# Reading the interface of a minibinder against an Actinocorallia regulator

The target is a putative sensory transduction regulator from Actinocorallia, possibly a single domain of it: MAQIAMIQAYVEKLAKEMLQIDGPLAVDKDGSIPVRRGSALYYVDVVDRGENPHLVRVWSIVLRGAAGGRQLLKALNSINSRILQARAYVTDDGDVIMSTELLAETLTVDNLSYACDAIGDLADRFDDELQADFSGEKSFEEEEDEDAVTV

The starting design is a minibinder of 72 residues: MPVERVELSEEEVRRYEDVIRRQMEEVREAAERYGPARNSYKVYETDDYYLYLVISVIDGEGSYLFIRERKR

Backbone model:
Amino acid sequence: MAQIAMIQAYVEKLAKEMLQIDGPLAVDKDGSIPVRRGSALYYVDVVDRGENPHLVRVWSIVLRGAAGGRQLLKALNSINSRILQARAYVTDDGDVIMSTELLAETLTVDNLSYACDAIGDLADRFDDELQADFSGEKSFEEEEDEDAVTV
Amino acid sequence: MPVERVELSEEEVRRYEDVIRRQMEEVREAAERYGPARNSYKVYETDDYYLYLVISVIDGEGSYLFIRERKR
């Protein structure tokens, strides 16, 4: 169904408006849009639920290879209790993800911009806290996605 | 949903063939530099909606579609 391609096109159009870019936008092969904001790198992509409503996800890897365990989960719970409209979680590989989702069908430049700002701010705010406590690597080391749009 | 895909007739697409060609070339040039790339370009406007041409170049394969966004 071409509905996902249409949603991807609309998300890209809104992202260009948010980022004030007039020309072509670089995307990853799966259509996700990498964005660099300060020291944070986050991604905007479309989540195909197989049914309506579809979602647009804004997400960042805040820490890679974290030493897991109960103390990490307590730290993530503390973060989650202090933030709005986002969640932090750890994968089986020890990657800590900050993520939020929006309804694709009601997406606007304003709500996309709010979500991107929130994820970027949260990623910057909590990467040092988590690194200090849980011997992992920050995902923001000088591994640039050459095509990420800087804001 | 404020946007929908639009299937234009063959005659309507012919109206935009020059802009499709120009935008396809621009996005291909971007894709050569950055890898996959996409652009959206407003091609028409009424009191009720905007019409956008969207061009994607992924792995050297160009494609396009039109979307219509309703004005607020």
């Amino acid at each position: 169904m071409a509905q996902i391609a249409m949603i991807q096109a609309y998300v890209e159009k809104l992202a260009k408006e948010m980022l004030q870019i007039d020309g072509p936008l670089a995307v990853d092969k799966d259509g996700s849009i990498p964005v660099r904001r300060g020291s944070a790198l986050y991604y905007v992509d479309v989540v195909d639920r197989g049914e309506n409503p579809h979602l647009v996800r804004v997400w960042s890897i805040v820490l890679r290879g974290a030493a897991g365990g109960r103390q990490l989960l307590k730290a993530l719970n503390s973060i989650n209790s202090r933030i709005l409209q986002a969640r932090a979680y750890v994968t089986d590989d020890g990657d800590v993800i900050m993520s939020t989702e929006l309804l694709a069908e009601t997406l606007t430049v304003d709500n996309l911009s709010y979500a991107c700002d929130a994820i970027g701010d949260l990623a910057d705010r909590f990467d040092d806290e988590l690194q200090a406590d849980f011997s992992g690597e920050k995902s923001f080391e000088e591994e640039e996605d050459e095509d990420a749009v800087t804001v | 949903m404020p946007v929908e895909r639009v299937e234009l007739s063959e005659e309507e697409v012919r109206r935009y063939e020059d802009v499709i060609r120009r935008q396809m070339e621009e996005v291909r040039e971007a894709a050569e530099r950055y890898g996959p790339a996409r652009n959206s370009y407003k091609v028409y406007e009424t009191d009720d909606y905007y019409l956008y041409l969207v061009i994607s170049v992924i792995d050297g394969e160009g494609s396009y579609l039109f979307i219509r966004e309703r004005k607020r």

The site combines a target helix, bearing M6, A9, Y10, E12, K13 and K16, with a target loop running from D22 to K29. The binder lays its strands against the helix and sets its own helix over the target's P24. Binder residues P36 and R38 form backbone hydrogen bonds with the target's V27 and L25, respectively.

Nothing here is measured: every structure and every outcome is computed. Each round edits the running best, and only edits predicted to improve it are carried forward.

## Round 1: E26I

Carrying E26I, the design is predicted to bind more strongly than the starting design, and it becomes the running best. This position in the binder's helix rests on the target's P24 both before and after. Nonpolar isoleucine plausibly suits the proline ring better than charged glutamate does in this setting.

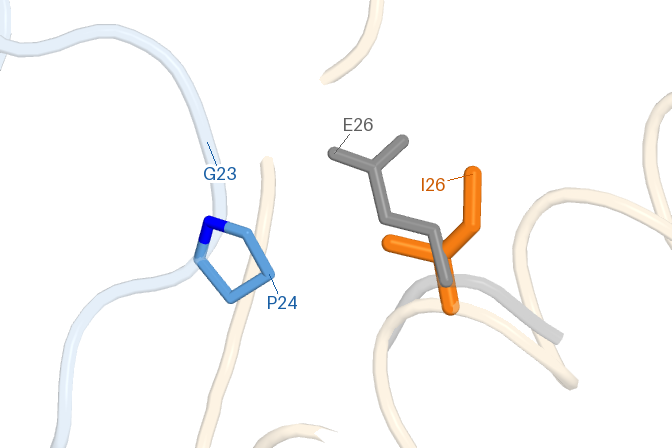
E26I is shown with the old side chain in gray, the new one in orange, and target residues G23 and P24 in blue. Throughout, dashed lines are the polar contacts of just the one model drawn; a bond that most other predictions lack is treated as absent in the text.

## Round 2: A30I and I58E

For binding the target, A30I with I58E is predicted to be detrimental. The binder's helix still meets target P24 through position 30, but position 58, on strand 3, nearly lets go of target K29. Binder S40 also loses its hydrogen bonds to target E12. Neither edit can be blamed alone.

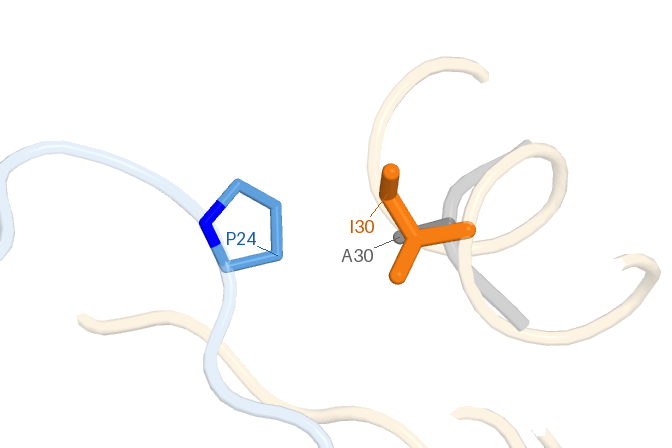
A30I is shown beside target P24.

## Round 3: G35R

The modelled affinity with G35R trails that of the running best. The binder's loop glycine has no lasting target contact, and arginine only grazes target V27, while contacts with target M6 and G23 disappear elsewhere. The loop may need glycine's backbone freedom.

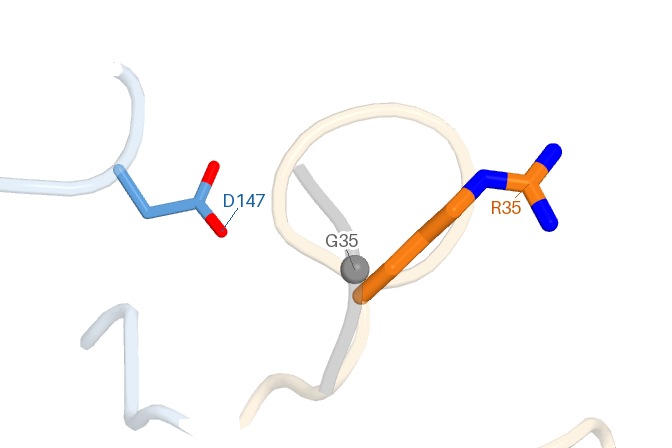
G35R is shown with target D147.

## Round 4: N39H and D59K

With N39H and D59K, the design is expected to bind more weakly than the running best. On binder strand 2, histidine keeps asparagine's hydrogen bond to target K16 and its contacts with G23 and P24. At binder loop position 59, lysine removes a salt bridge to target K29 and puts like charges together. Either that repulsion or histidine's bulk could be responsible.

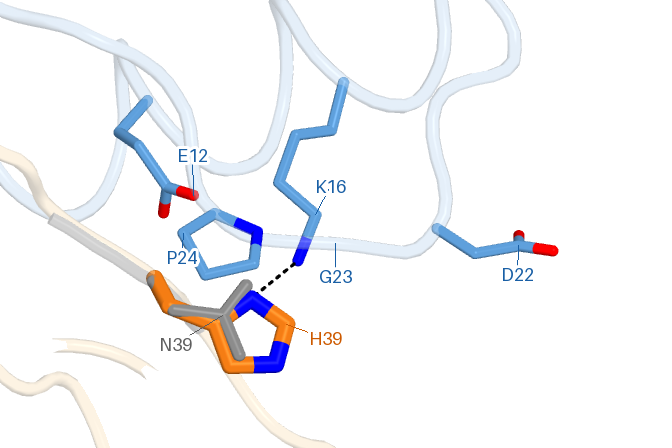
N39H is shown among target E12, K16, D22, G23 and P24.

## Round 5: Y52T

As far as predicted binding goes, Y52T is severely detrimental. Tyrosine on binder strand 3 lies against target K13, and threonine is probably too short to cover the lysine's hydrocarbon stem. The variant cannot be placed reliably on the target, so its contacts are unknown.

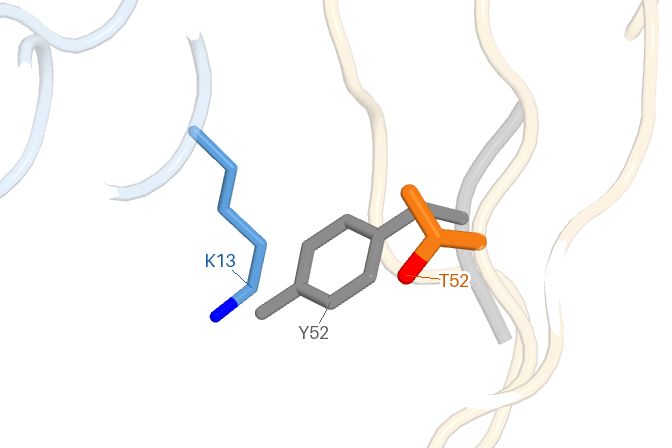
Y52T is shown with target K13.

## Round 6: A30F

The computed affinity conferred by A30F exceeds that of the running best, and the edit is kept. Alanine in the binder's helix touches only target P24, whereas phenylalanine also reaches A26. Covering more of the loop's nonpolar surface is the likely benefit.

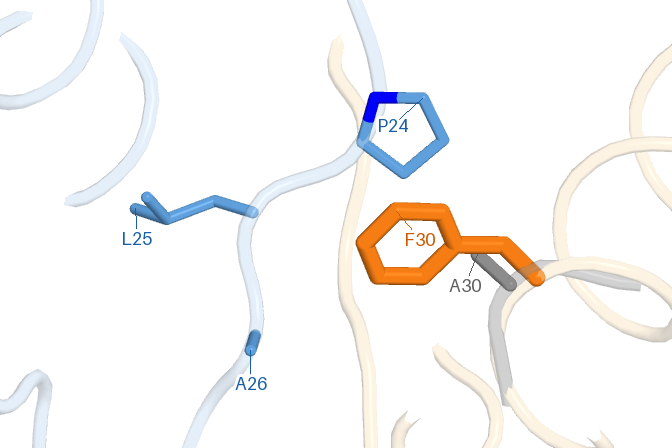
A30F is shown beside target P24, L25 and A26.

## Round 7: R38K

Carrying R38K, the design is predicted to bind much like the running best, so arginine stays. Lysine on binder strand 2 preserves the backbone bond to target L25, touches V27 and forms a salt bridge with E12. The loss of binder S40's hydrogen bonds to target E12 may offset those gains.

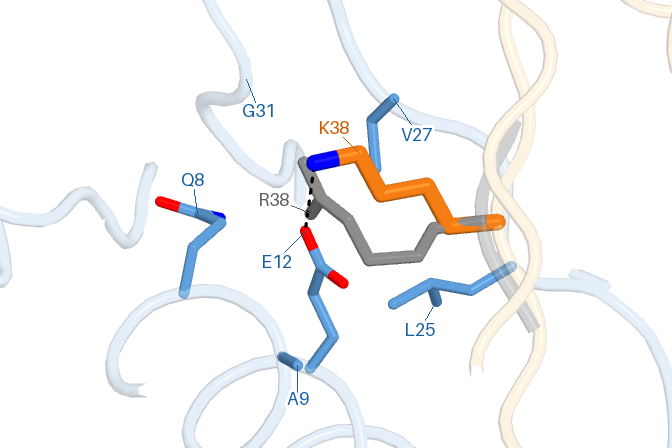
R38K is shown with nearby target residues, including E12, L25 and V27.

## Round 8: P36N and S40P

For target binding, P36N with S40P is predicted to be beneficial, and both edits join the running best. Binder loop position 36 keeps its backbone bond to target V27 but leaves K29. On strand 2, proline gives up serine's hydrogen bonds except the backbone one to target K16, and nestles against E12, K13 and K16. Binder R38 also gains a salt bridge to target E12. Closer packing may explain the gain, but neither edit is tested alone.

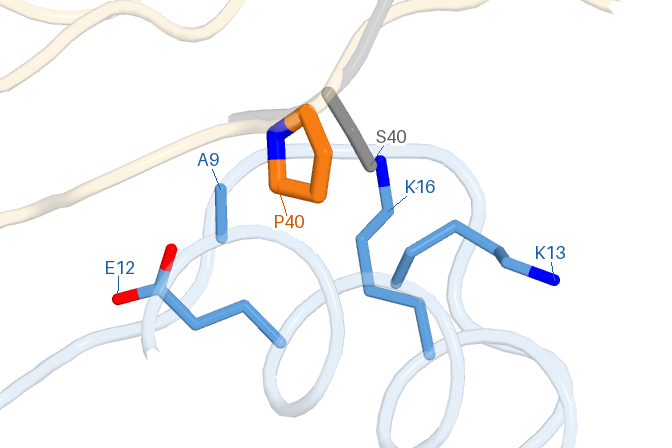
S40P is shown against target A9, E12, K13 and K16.

## Round 9: R38Y

The predicted affinity with R38Y falls far below that of the running best. Tyrosine retains the backbone bond to target L25, still touches E12 and V27, and adds Q8, but the salt bridge to E12 is gone. Since lysine is tolerated here, positive charge seems important, though the ring's shape may also matter.

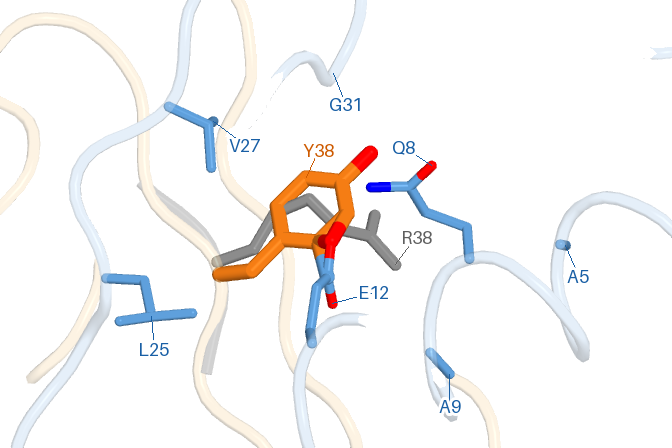
R38Y is shown with nearby target residues, including Q8, E12, L25 and V27.

## Round 10: I26E

With I26E, the design is expected to bind about as well as the running best, which keeps isoleucine. Both side chains rest on target P24. Undoing round 1 thus has no clear cost, perhaps because binder F30 now covers the same patch. An edit's value can depend on its neighbours.

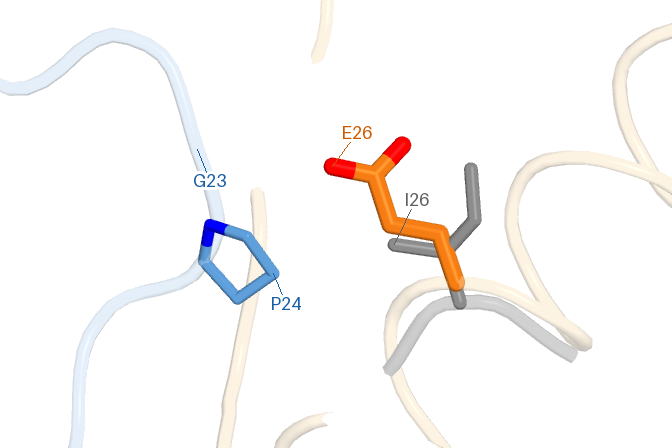
I26E is shown beside target G23 and P24.

## Round 11: Y52E

In terms of modelled binding, Y52E is detrimental. Glutamate could in principle pair with target K13, yet it hardly reaches the residue that tyrosine lies against. Binder I67 also loses contact with target A9. Together with Y52T, this suggests that the position needs a broad packing surface more than an opposite charge.

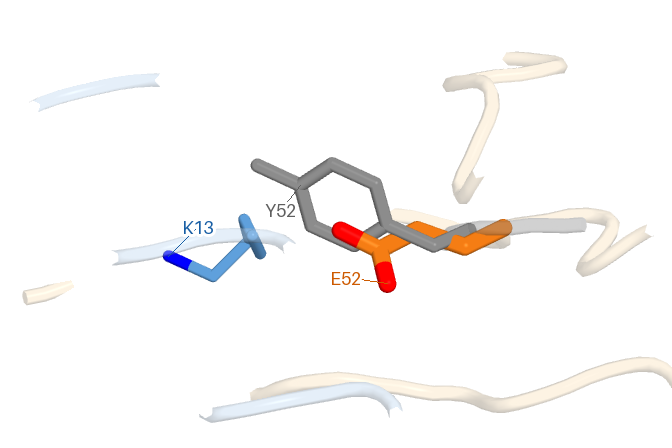
Y52E is shown with target K13.

## Round 12: R5W

The computed affinity with R5W roughly equals that of the running best, and the edit is dropped. Arginine on binder strand 1 only brushes target A2 and M6, and tryptophan only brushes M6. The position appears too peripheral for a large ring to help.

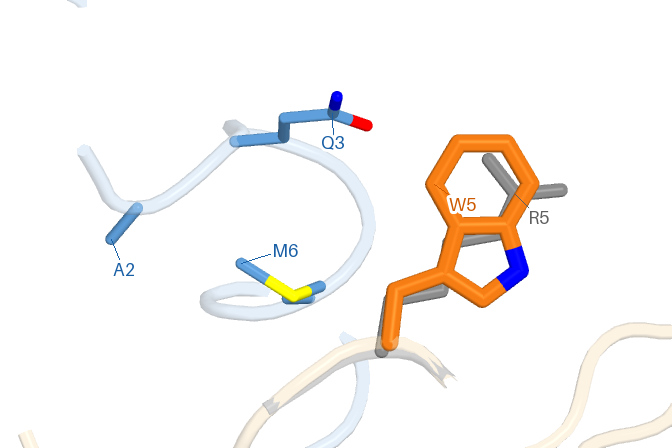
R5W is shown near target A2, Q3 and M6.

## Round 13: N36W

Carrying N36W, the design is predicted to bind far more weakly than the running best. Tryptophan keeps the backbone bond to target V27 and spreads onto D28 and K29, while binder I58 and D59 stop packing against that lysine. The smaller starting proline reaches the same target residues, so the trouble may be bulk crowding the loops.

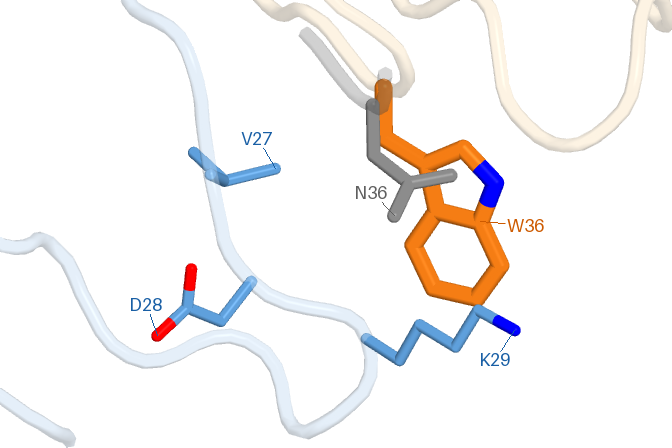
N36W is shown beside target V27, D28 and K29.

## Round 14: I67W

For binding the target, I67W is computed to be detrimental. Isoleucine on binder strand 4 sits against target A9, and tryptophan touches both A9 and Y10. These contacts do not explain the loss, although the ring may fit poorly against the helix.

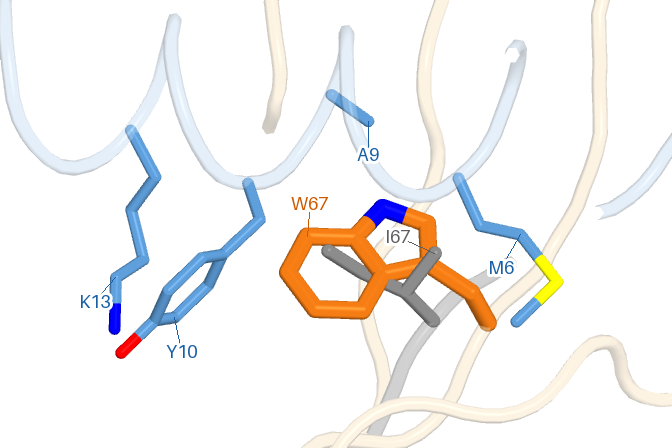
I67W is shown against target M6, A9, Y10 and K13.

## Round 15: I58D

The expected affinity with I58D about matches that of the running best, so isoleucine stays. Aspartate abandons the contact with target K29, and binder D59 loses its salt bridge there too. Either these contacts matter little, or new ones from binder I67 and E69 to target Y10 compensate.

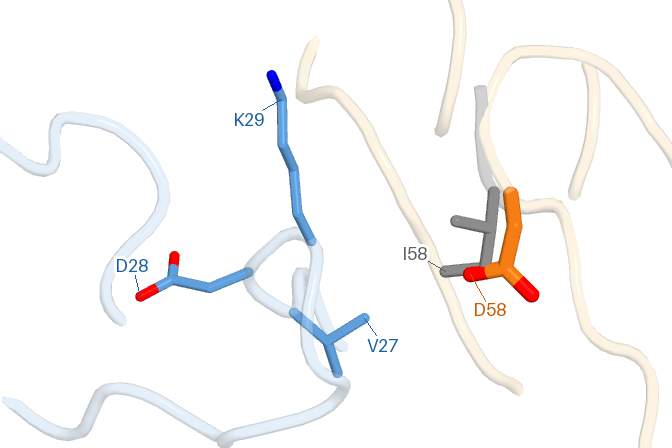
I58D is shown near target V27, D28 and K29.

## Round 16: P40D and D59E

With P40D and D59E, the design is predicted to be a weaker binder than the running best. Binder D40 gains a salt bridge to target K16 but lacks proline's backbone bond to it and its packing against E12 and K16. Binder E59 touches target K29 without the former salt bridge. Lost packing is a plausible cause, but the two edits' effects cannot be separated.

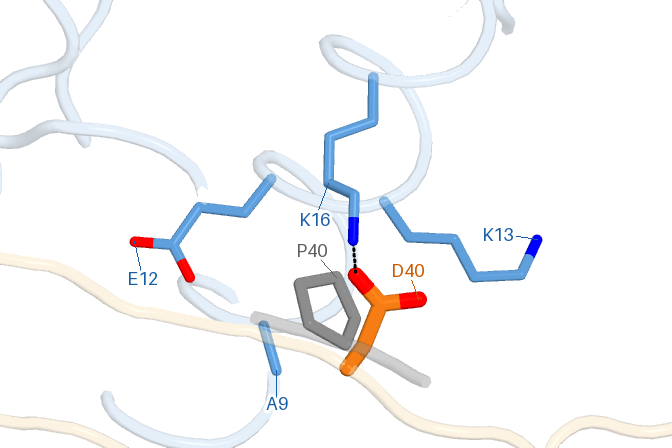
P40D is shown against target A9, E12, K13 and K16.

## Round 17: F30L

As far as predicted binding goes, F30L is neutral, and phenylalanine is retained. Both side chains cover target P24, L25 and A26, and binder Y34 picks up contacts with target A26 and D147. Nonpolar reach seems to matter here more than an aromatic ring.

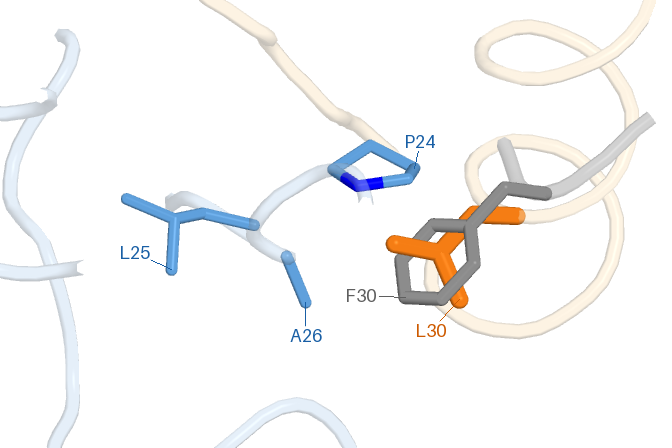
F30L is shown beside target P24, L25 and A26.

## What this target wants from a binder

The best design overall carries E26I, A30F, P36N and S40P, and is predicted to bind far better than the start, with a confidently modelled interface: MPVERVELSEEEVRRYEDVIRRQMEIVREFAERYGNARNPYKVYETDDYYLYLVISVIDGEGSYLFIRERKR

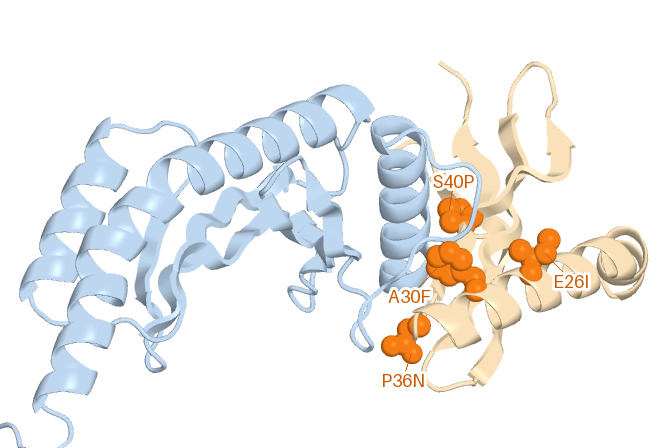
The final complex is shown with the target in pale blue, the binder in pale orange, and side chains that differ from the start as orange spheres.

Along the target's loop, the predictions favor phenylalanine or leucine at binder position 30, reaching across target P24 to A26. Isoleucine at binder position 26 helps at first but appears dispensable later. Binder positions 36 and 38 supply backbone hydrogen bonds, with a compact residue favored at 36 and arginine or lysine at 38, facing target E12.

Against the target's helix, the predictions favor binder Y52 on target K13, binder I67 on target A9, and proline at binder position 40, which is supported only in combination with N36. Binder positions 5 and 58 look more forgiving.

The changes to avoid are threonine or glutamate at binder position 52, tyrosine at 38, tryptophan at 36 or 67, and arginine in place of G35. Several of these touch more of the target yet fare worse, so the predictions favor side chains matched to the local shape and charge over those that simply add contact.